User: The target is an anti-sigma factor antagonist from Clostridia: MPVTIETNGSTMTARLSGELDHHHTQKLREEIDRSVQKERPARLALDFSGVEFMDSSGIGLVLGRYRMMQELNGKLVLRAMPPHIRRVMRVAGIGSLEIEEESCV

The starting nanobody, numbered sequentially like the target, is: EVQLQESGGGLVQAGGSLRLSCAASGSIFNAFLIGWYRQAPGKQREVVAVIIGEGTTNYVDSVKGRFTISRDNAKNTVYLQMNSLKPEDTAVYYCNVLWSGNLDRPEWGKGTLVTVSS

Folding the sequences together gives this model.
């Protein structure tokens, strides 16, 4: 499934959906990274409102984009996480990183 | 490419203990996040326990105080000590590694079955 990417000012939003696992994350990463490299936003927001499931591939997606944005002196934003996704993020230690969290847009 | 192989699963009575091992075919020194996940029959895979970076450990609430994750870098092995086991802990347990140098390609083991009888 393609990711929906929108830019509004200096914020790029990537809207994720479905399952963030080994089979689904490769195309998402490639599209996000291409867009970030082209647009170089100050903020990359990952919107989880449509995400049904994630495993370590999804955790890797978040951490990889966190590292990428750190290298660009930008910020990663985690947006609209459903409760079950928020629990996975918490166990993975995402809350200890300098990542902004937003409930809904 | 590093391969992961879990062992130590089996049948155990409620209240018992098991220690799972996850042997890596190469160095785990550069692992950023090491974890155990489990999948019960008919359910989605869920995170159980992780080691992050310098050794911070986190657990899902249902196993806190009962399970302990650890690693031995010299042996390239990750452990999950499971105490006070409950029937609800019955699942296939999977080892997983996120590498510092490639967060986009986590490695999974093939799983080991743990069955906890009442």
């Amino acid at each position: 499934m393609p990711v929906t990417i929108e830019t509004n000012g200096s914020t790029m939003t990537a809207r994720l959906s479905g399952e963030l696992d080994h089979h689904h994350t490769q195309k998402l990463r490639e599209e996000i990274d291409r867009s970030v490299q082209k647009e170089r936003p100050a903020r990359l927001a990952l919107d989880f409102s449509g995400v049904e499931f994630m495993d370590s591939s999804g955790i890797g997606l978040v951490l990889g984009r966190y590292r990428m944005m750190q290298e660009l002196n930008g910020k990663l934003v985690l947006r609209a996480m459903p409760p079950h996704i928020r629990r996975v993020m918490r166990v993975a230690g995402i809350g200890s990183l300098e990542i902004e969290e937003e409930s809904c847009v | 490419e590093v391969q992961l192989q879990e062992s130590g699963g089996g049948l155990v009575q409620a209240g018992g203990s098991l220690r799972l091992s996850c042997a890596a075919s190469g160095s785990i020194f550069n692992a950023f996040l090491i974890g155990w996940y489990r999948q019960a029959p008919g359910k989605q895979r869920e995170v159980v326990a992780v080691i992050i970076g310098e050794g911070t450990t986190n657990y899902v609430d249902s196993v806190k105080g009962r399970f302990t994750i650890s690693r031995d870098n010299a042996k390239n092995t990750v452990y999950l000590q499971m105490n006070s086991l409950k029937p609800e802990d019955t699942a296939v347990y999977y080892c997983n590694v996120l590498w510092s140098g490639n967060l986009d390609r986590p490695e999974w083991g093939k799983g080991t079955l743990v069955t906890v009888s009442s």

Model: All structures and effects on binding here are a prediction model's presumably reasonable guesses, not measurements.

User: Is the N58D/L103Y/D104T variant a stronger or weaker binder than the starting design?

Model: Much weaker, by prediction. Originally, N58 in CDR2 hydrogen-bonds to the backbone of target V91. In CDR3, L103 rests against target L63, G64 and R67, while D104 forms salt bridges with target R29 and R65. Threonine cannot supply that charge, which may contribute, but the variant has no reliable pose to inspect.

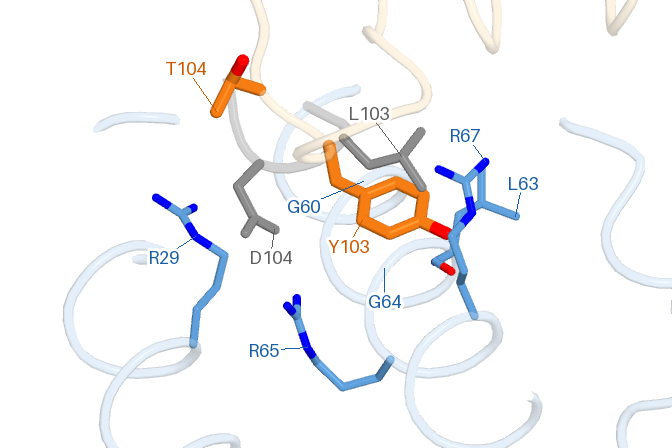
L103Y/D104T laid onto the earlier pose near target R29, L63, R65 and R67, with old side chains gray, new ones orange and target residues blue. Throughout, dashed lines are the polar contacts of just the one model drawn; some don't hold up in repeat predictions, and the text doesn't count them.

User: If L103F/D104Y were the only difference from the starting design, would binding remain the same?

Model: No, it is predicted to decrease. The nanobody docks differently, and neither CDR3 position keeps a steady contact. Losing the acid that pairs with target R29 and R65 plausibly unmoors the loop, although the two changes cannot be separated here.

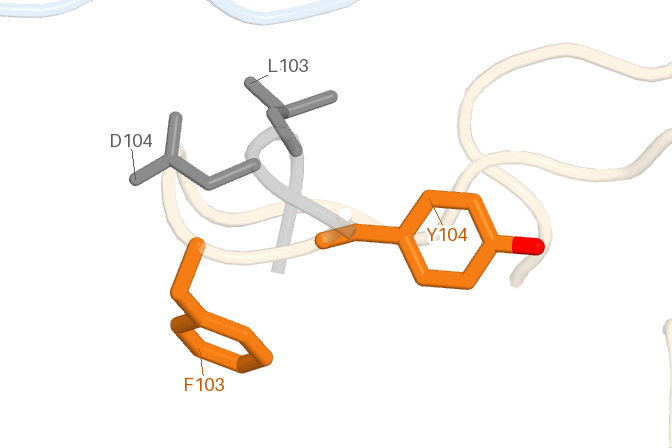
D104Y/L103F, with the old binder laid onto the new pose and no target residue close enough to draw.

User: Following L98R/P106G, how does binding compare with the starting design?

Model: It is expected to be far worse. In the original CDR3, L98 lies against target G60, and P106 against target S56 and S57. In the altered pose, R98 only grazes target V91 and G106 has no steady partner. A long charged side chain may fit that close-packed helix poorly, and glycine may loosen the loop.

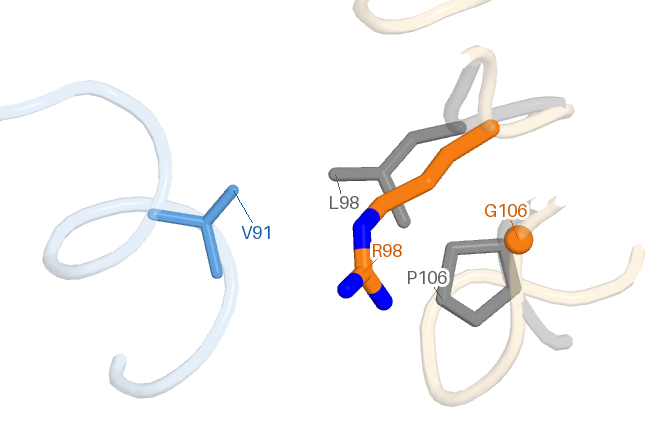
L98R/P106G near target V91, with the old binder laid onto the new pose.

User: Is L33T/S100A/L103F stronger or weaker than the starting design?

Model: Much weaker in the prediction. Beforehand, L33 in CDR1 touches target A92, the backbone of CDR3's S100 bonds to target R67, and L103 meets the same helix. No dependable pose emerges afterward. Threonine may offer too little nonpolar surface, but the cause is unresolved.

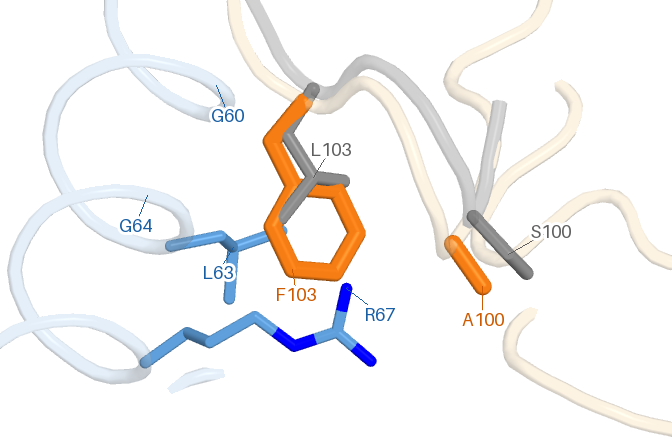
L103F/S100A beside target G60, L63, G64 and R67.

User: With only V50I/L103F added to the starting design, would binding stay the same?

Model: No, predicted binding increases, making this the current lead. In CDR2, I50 keeps valine's contact with target V91 and adds A92. F103 covers target G60 as well as L63, G64 and R67. Framework V47 also gains target V88, while L33 eases away from target A92.

Glycines leave a helix surface exposed, which could suit a flat ring. Still, F103 also appears in two losing variants, so its partners matter, and neither change earns sole credit.

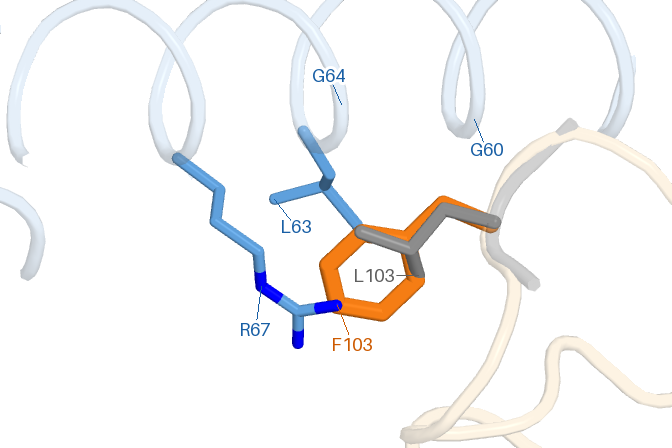
L103F beside target G60, L63, G64 and R67.

User: After L33F/N58W, how does binding compare with the current lead?

Model: It is modelled as far worse, with no trustworthy pose. In the lead, L33 brushes target I59, L63 and A92, and N58 bonds to the backbone of target V91. Two bulky rings may crowd this area, and tryptophan is unlikely to reproduce the amide's bonding geometry.

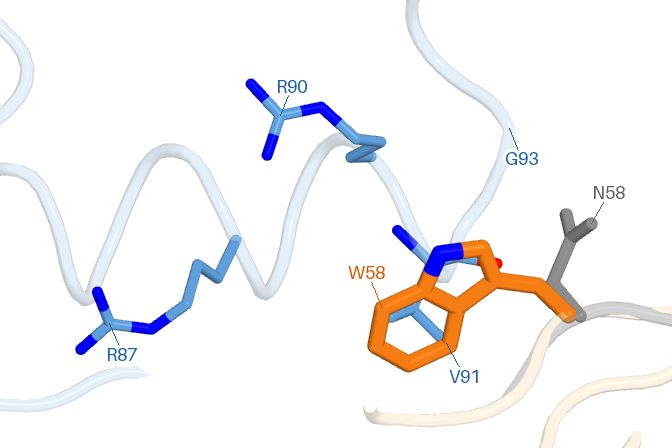
N58W laid onto the earlier pose near target R87, R90, V91 and G93.

User: Is I50V/P106Q a stronger or weaker binder than the current lead?

Model: Weaker, as computed. Q106 replaces proline's packing against target S56 with hydrogen bonds to S56 and S57. However, V50 loses target A92, which L33 picks up, and framework Y37 loses its packing against target D55 and S56. The new bonds apparently do not repay the lost packing.

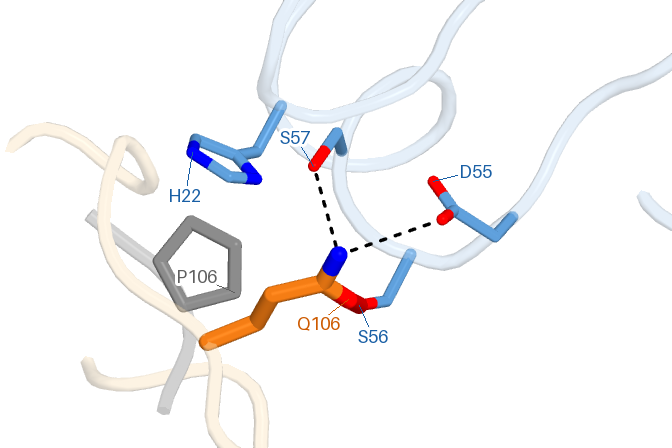
P106Q beside target H22, D55, S56 and S57.

User: If L33I/P106E were the only difference from the current lead, would binding hold steady?

Model: No, it is expected to fall sharply. The lead's L33 lightly touches a nonpolar target patch and P106 sits against target S56, but their replacements cannot be placed reliably. Glutamate might be repelled by nearby target D55, or isoleucine's branching might fit poorly.

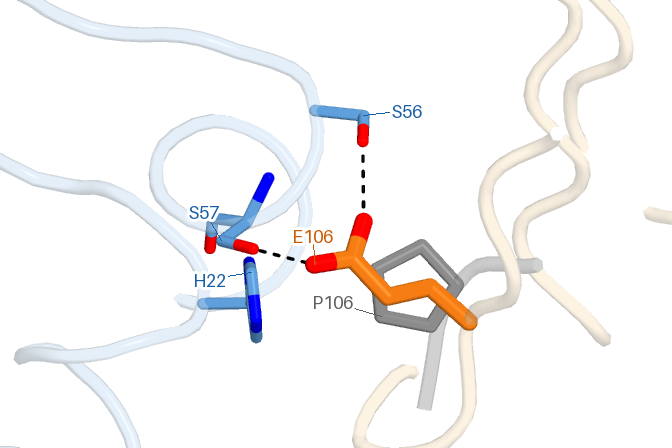
P106E beside target H22, S56 and S57.

User: Following I52F/N58T/D104E, how does the binder compare with the current lead?

Model: It is predicted to bind far worse, and its placement is uncertain. In the lead, CDR2's I52 touches target A92, N58 bonds to target V91, and D104 pairs with target R29 and R65. Each replacement keeps the broad chemistry but alters length or shape, suggesting that geometry matters at one or more of these sites.

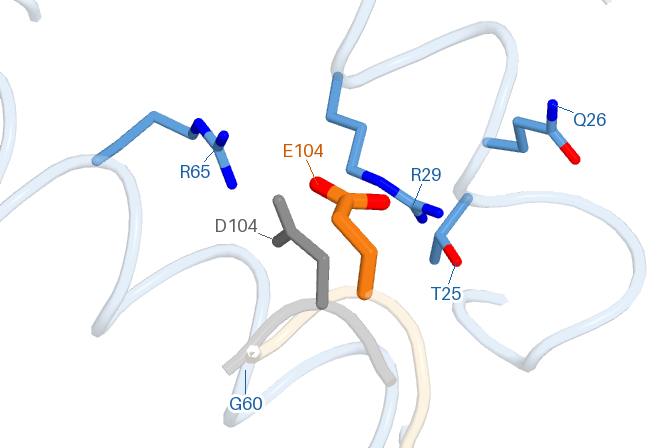
D104E laid onto the earlier pose near target T25, Q26, R29, G60 and R65.

User: Is G101R/R105K/P106T stronger or weaker than the current lead?

Model: Much weaker, according to the model, with no credible pose. Of these CDR3 residues, G101 only skims target R67, R105 has no steady partner, and P106 meets target S56. Those modest contacts explain little. Replacing glycine might distort the loop or bring a positive charge too near target R67.

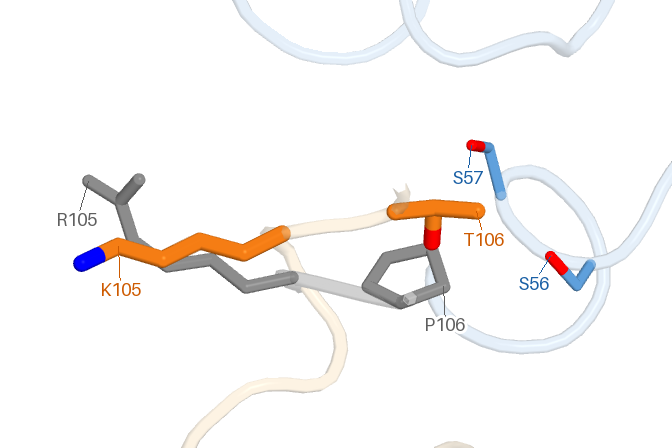
P106T/R105K laid onto the earlier pose near target S56 and S57.

User: Would Y59Q/F103L leave the current lead's binding unchanged?

Model: No, predicted binding drops steeply, leaving no reliable pose. The lead's Y59 in CDR2 just grazes target V91, while F103 spans target G60, L63, G64 and R67. Leucine docks at 103 in the starting design, so losing the Y59 ring may also matter, perhaps by unsettling CDR2.

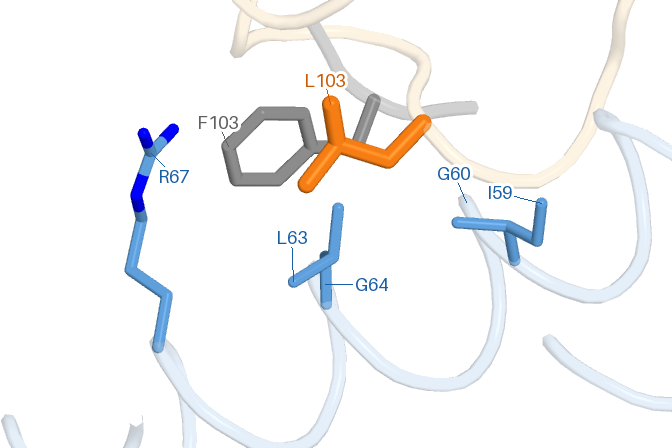
F103L laid onto the earlier pose near target I59, G60, L63, G64 and R67.

User: After I50V/S100A/F103L, how does binding compare with the current lead?

Model: It is computed to be worse. V50 gives up target A92, though L33 regains it, and L103 gives up target G60. A100 keeps the bond to target R67, which uses the binder's backbone. The smaller side chains at 50 and 103 therefore seem the likelier cause.

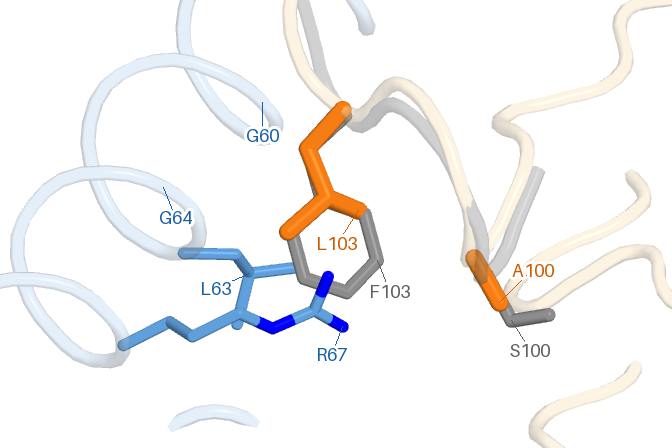
F103L/S100A beside target G60, L63, G64 and R67.

User: Is F32L/G101R/F103G stronger or weaker than the current lead?

Model: Far weaker in the model, with no settled pose. In the lead, CDR1's F32 and CDR3's F103 both press against target L63, and G101 lies near target R67. Removing both rings probably strips much of the cover from this helix, and the arginine could add repulsion.

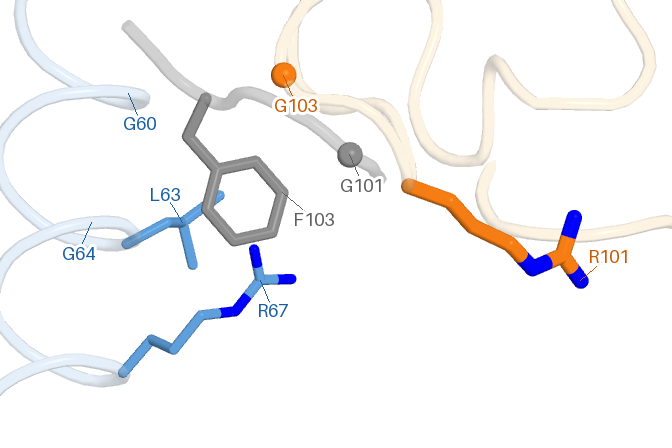
F103G/G101R laid onto the earlier pose near target G60, L63, G64 and R67.

User: If I50F/P106N were the only difference from the current lead, would binding remain the same?

Model: No, it is predicted to increase, and both changes carry forward. F50 retains target V91 and A92 and reaches I59. N106 keeps proline's packing against target S56 and adds a hydrogen bond to S57. L33 now meets target I59 and A92, while Y37 trades packing for a hydrogen bond with target S56.

The ring may fill the nonpolar space between two helices, while the short amide suits the serines. Their separate contributions are unknown.

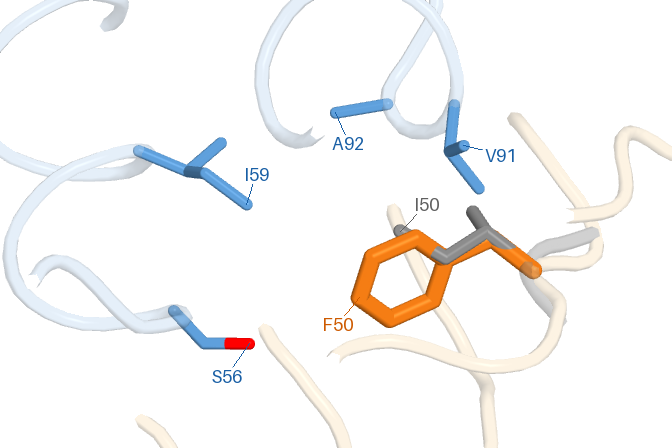
I50F beside target S56, I59, V91 and A92.

User: Following F50Y/S100N/F103L, how does the binder compare with the current lead?

Model: It is expected to bind far worse, and its contacts cannot be assigned. Tyrosine may push a hydroxyl into the nonpolar patch where F50 meets target I59, V91 and A92. Leucine probably covers less helix than F103, while asparagine's effect on the backbone bond to target R67 is unclear.

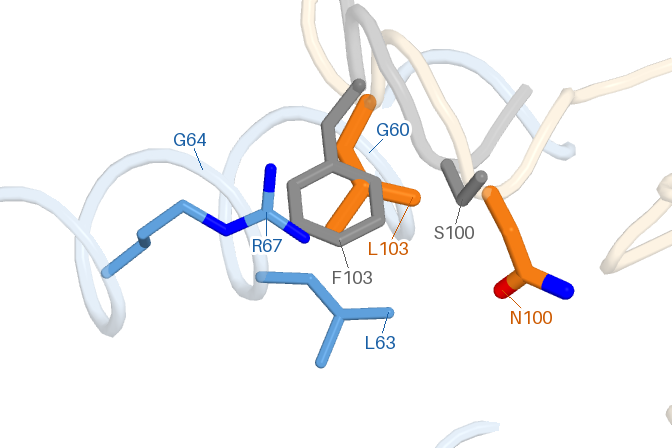
F103L/S100N beside target G60, L63, G64 and R67.

User: Is F29L/F32Y/L98I a stronger or weaker binder than the current lead?

Model: Stronger, by prediction, so it becomes the current lead. In CDR1, position 29 has no steady contact before or after, and Y32 keeps a ring against target L63. I98 retains target I59 and exchanges G60 for S56. Framework R45 gains a salt bridge with target D55, and Y37 regains packing against target S56.

Meanwhile, L33 and F50 lose target I59, and F50 also loses target A92. A subtle reseating toward target D55 and S56 may explain the gain, but no single change is isolated.

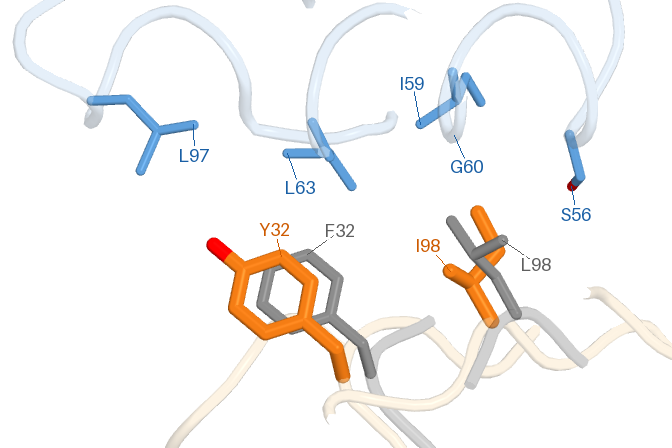
L98I/F32Y beside target S56, I59, G60, L63 and L97.

User: Would binding stay the same with F50N/Y59Q/S100F added to the current lead?

Model: No, modelled binding decreases greatly. N50 swaps packing against target V91 for a hydrogen bond to its backbone. Q59 loses the bond that Y59's backbone makes to target R90, while F100 preserves the one to target R67. V47 also loses target V88 and V91, and Y37 loses a bond to target S56. A polar bond seems a poor substitute for covering this nonpolar patch.

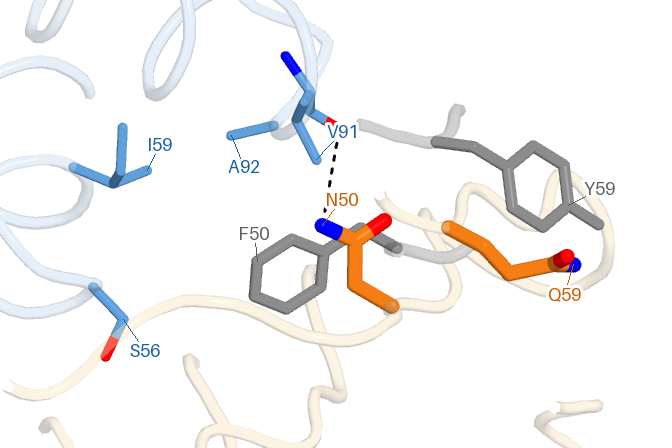
F50N/Y59Q beside target S56, I59, V91 and A92.

User: After Y32I/N58D, how does binding compare with the current lead?

Model: It is predicted to be far worse, without a dependable pose. The lead's Y32 rests on target L63, and N58 bonds to the backbone of target R90 and V91. Aspartate cannot donate hydrogen bonds to backbone carbonyls as asparagine can, and isoleucine lacks the ring's broad face. Either loss could matter.

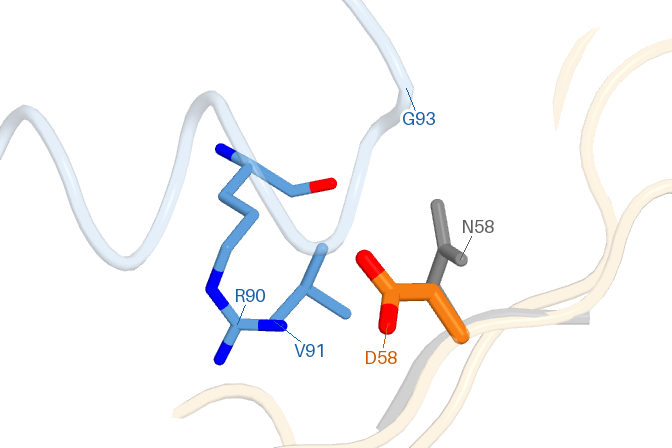
N58D laid onto the earlier pose near target R90, V91 and G93.

User: Is Y32L/F103Q stronger or weaker than the current lead?

Model: Much weaker, as computed, and no clear docking emerges. Both original rings contact target L63, with F103 extending over target G60, G64 and R67. A smaller leucine and a flexible, polar glutamine probably cannot replace that cover.

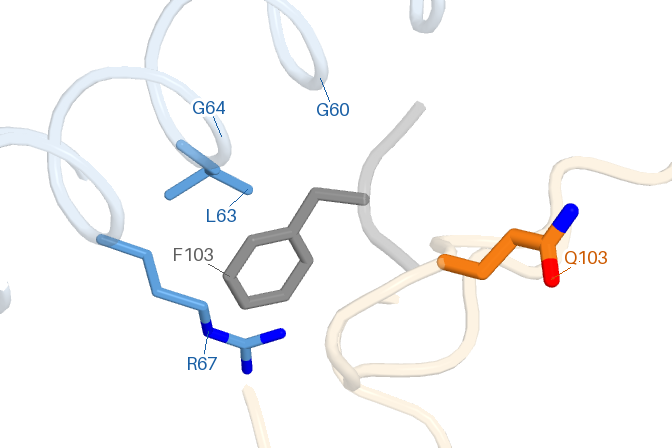
F103Q laid onto the earlier pose near target G60, L63, G64 and R67.

User: Which design is best overall?

Model: The one carrying F29L/F32Y/V50F/L98I/L103F/P106N relative to the start. It is predicted to bind far better than the starting design, with a confidently modelled interface.

Its sequence is: EVQLQESGGGLVQAGGSLRLSCAASGSILNAYLIGWYRQAPGKQREVVAFIIGEGTTNYVDSVKGRFTISRDNAKNTVYLQMNSLKPEDTAVYYCNVIWSGNFDRNEWGKGTLVTVSS

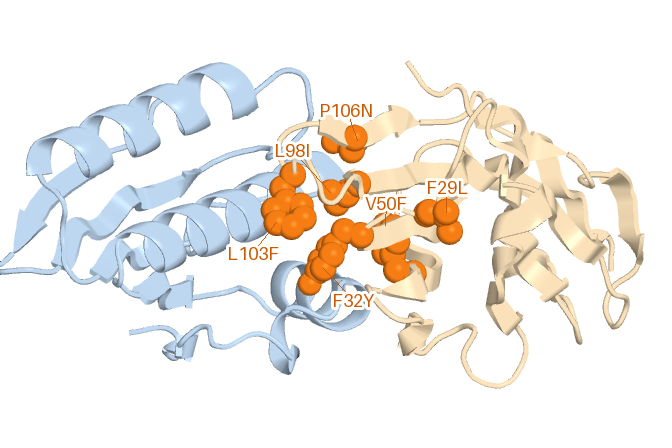
The whole final complex, with the target pale blue, the binder pale orange and side chains that differ from the start as orange spheres.

User: What does this target want from a binder?

Model: The predictions favor aromatic rings at binder positions 32 and 103 around target L63, and phenylalanine at 50 among nonpolar L33, V47 and I52, covering the patch around target V91 and A92. They also favor isoleucine at 98 against target S56 and I59, and asparagine at 106 beside target S56 and S57.

Every lead keeps N58 for the backbone of target V91, D104 for target R29 and R65, and a backbone bond from position 100 to target R67. In the best design, N96 and framework Y37, Q44, R45 and W108 hold the target's F53 to S56 stretch, while Y59 and D61 engage target R90.

The predictions disfavor variants that replace N58, Y59 or D104, shrink the rings at 32 or 103, make 50 polar, or add charge at 98, 101 or 106. Because the changes come in groups, these are preferences for combinations: broad nonpolar cover over the helices, bordered by well-placed polar contacts.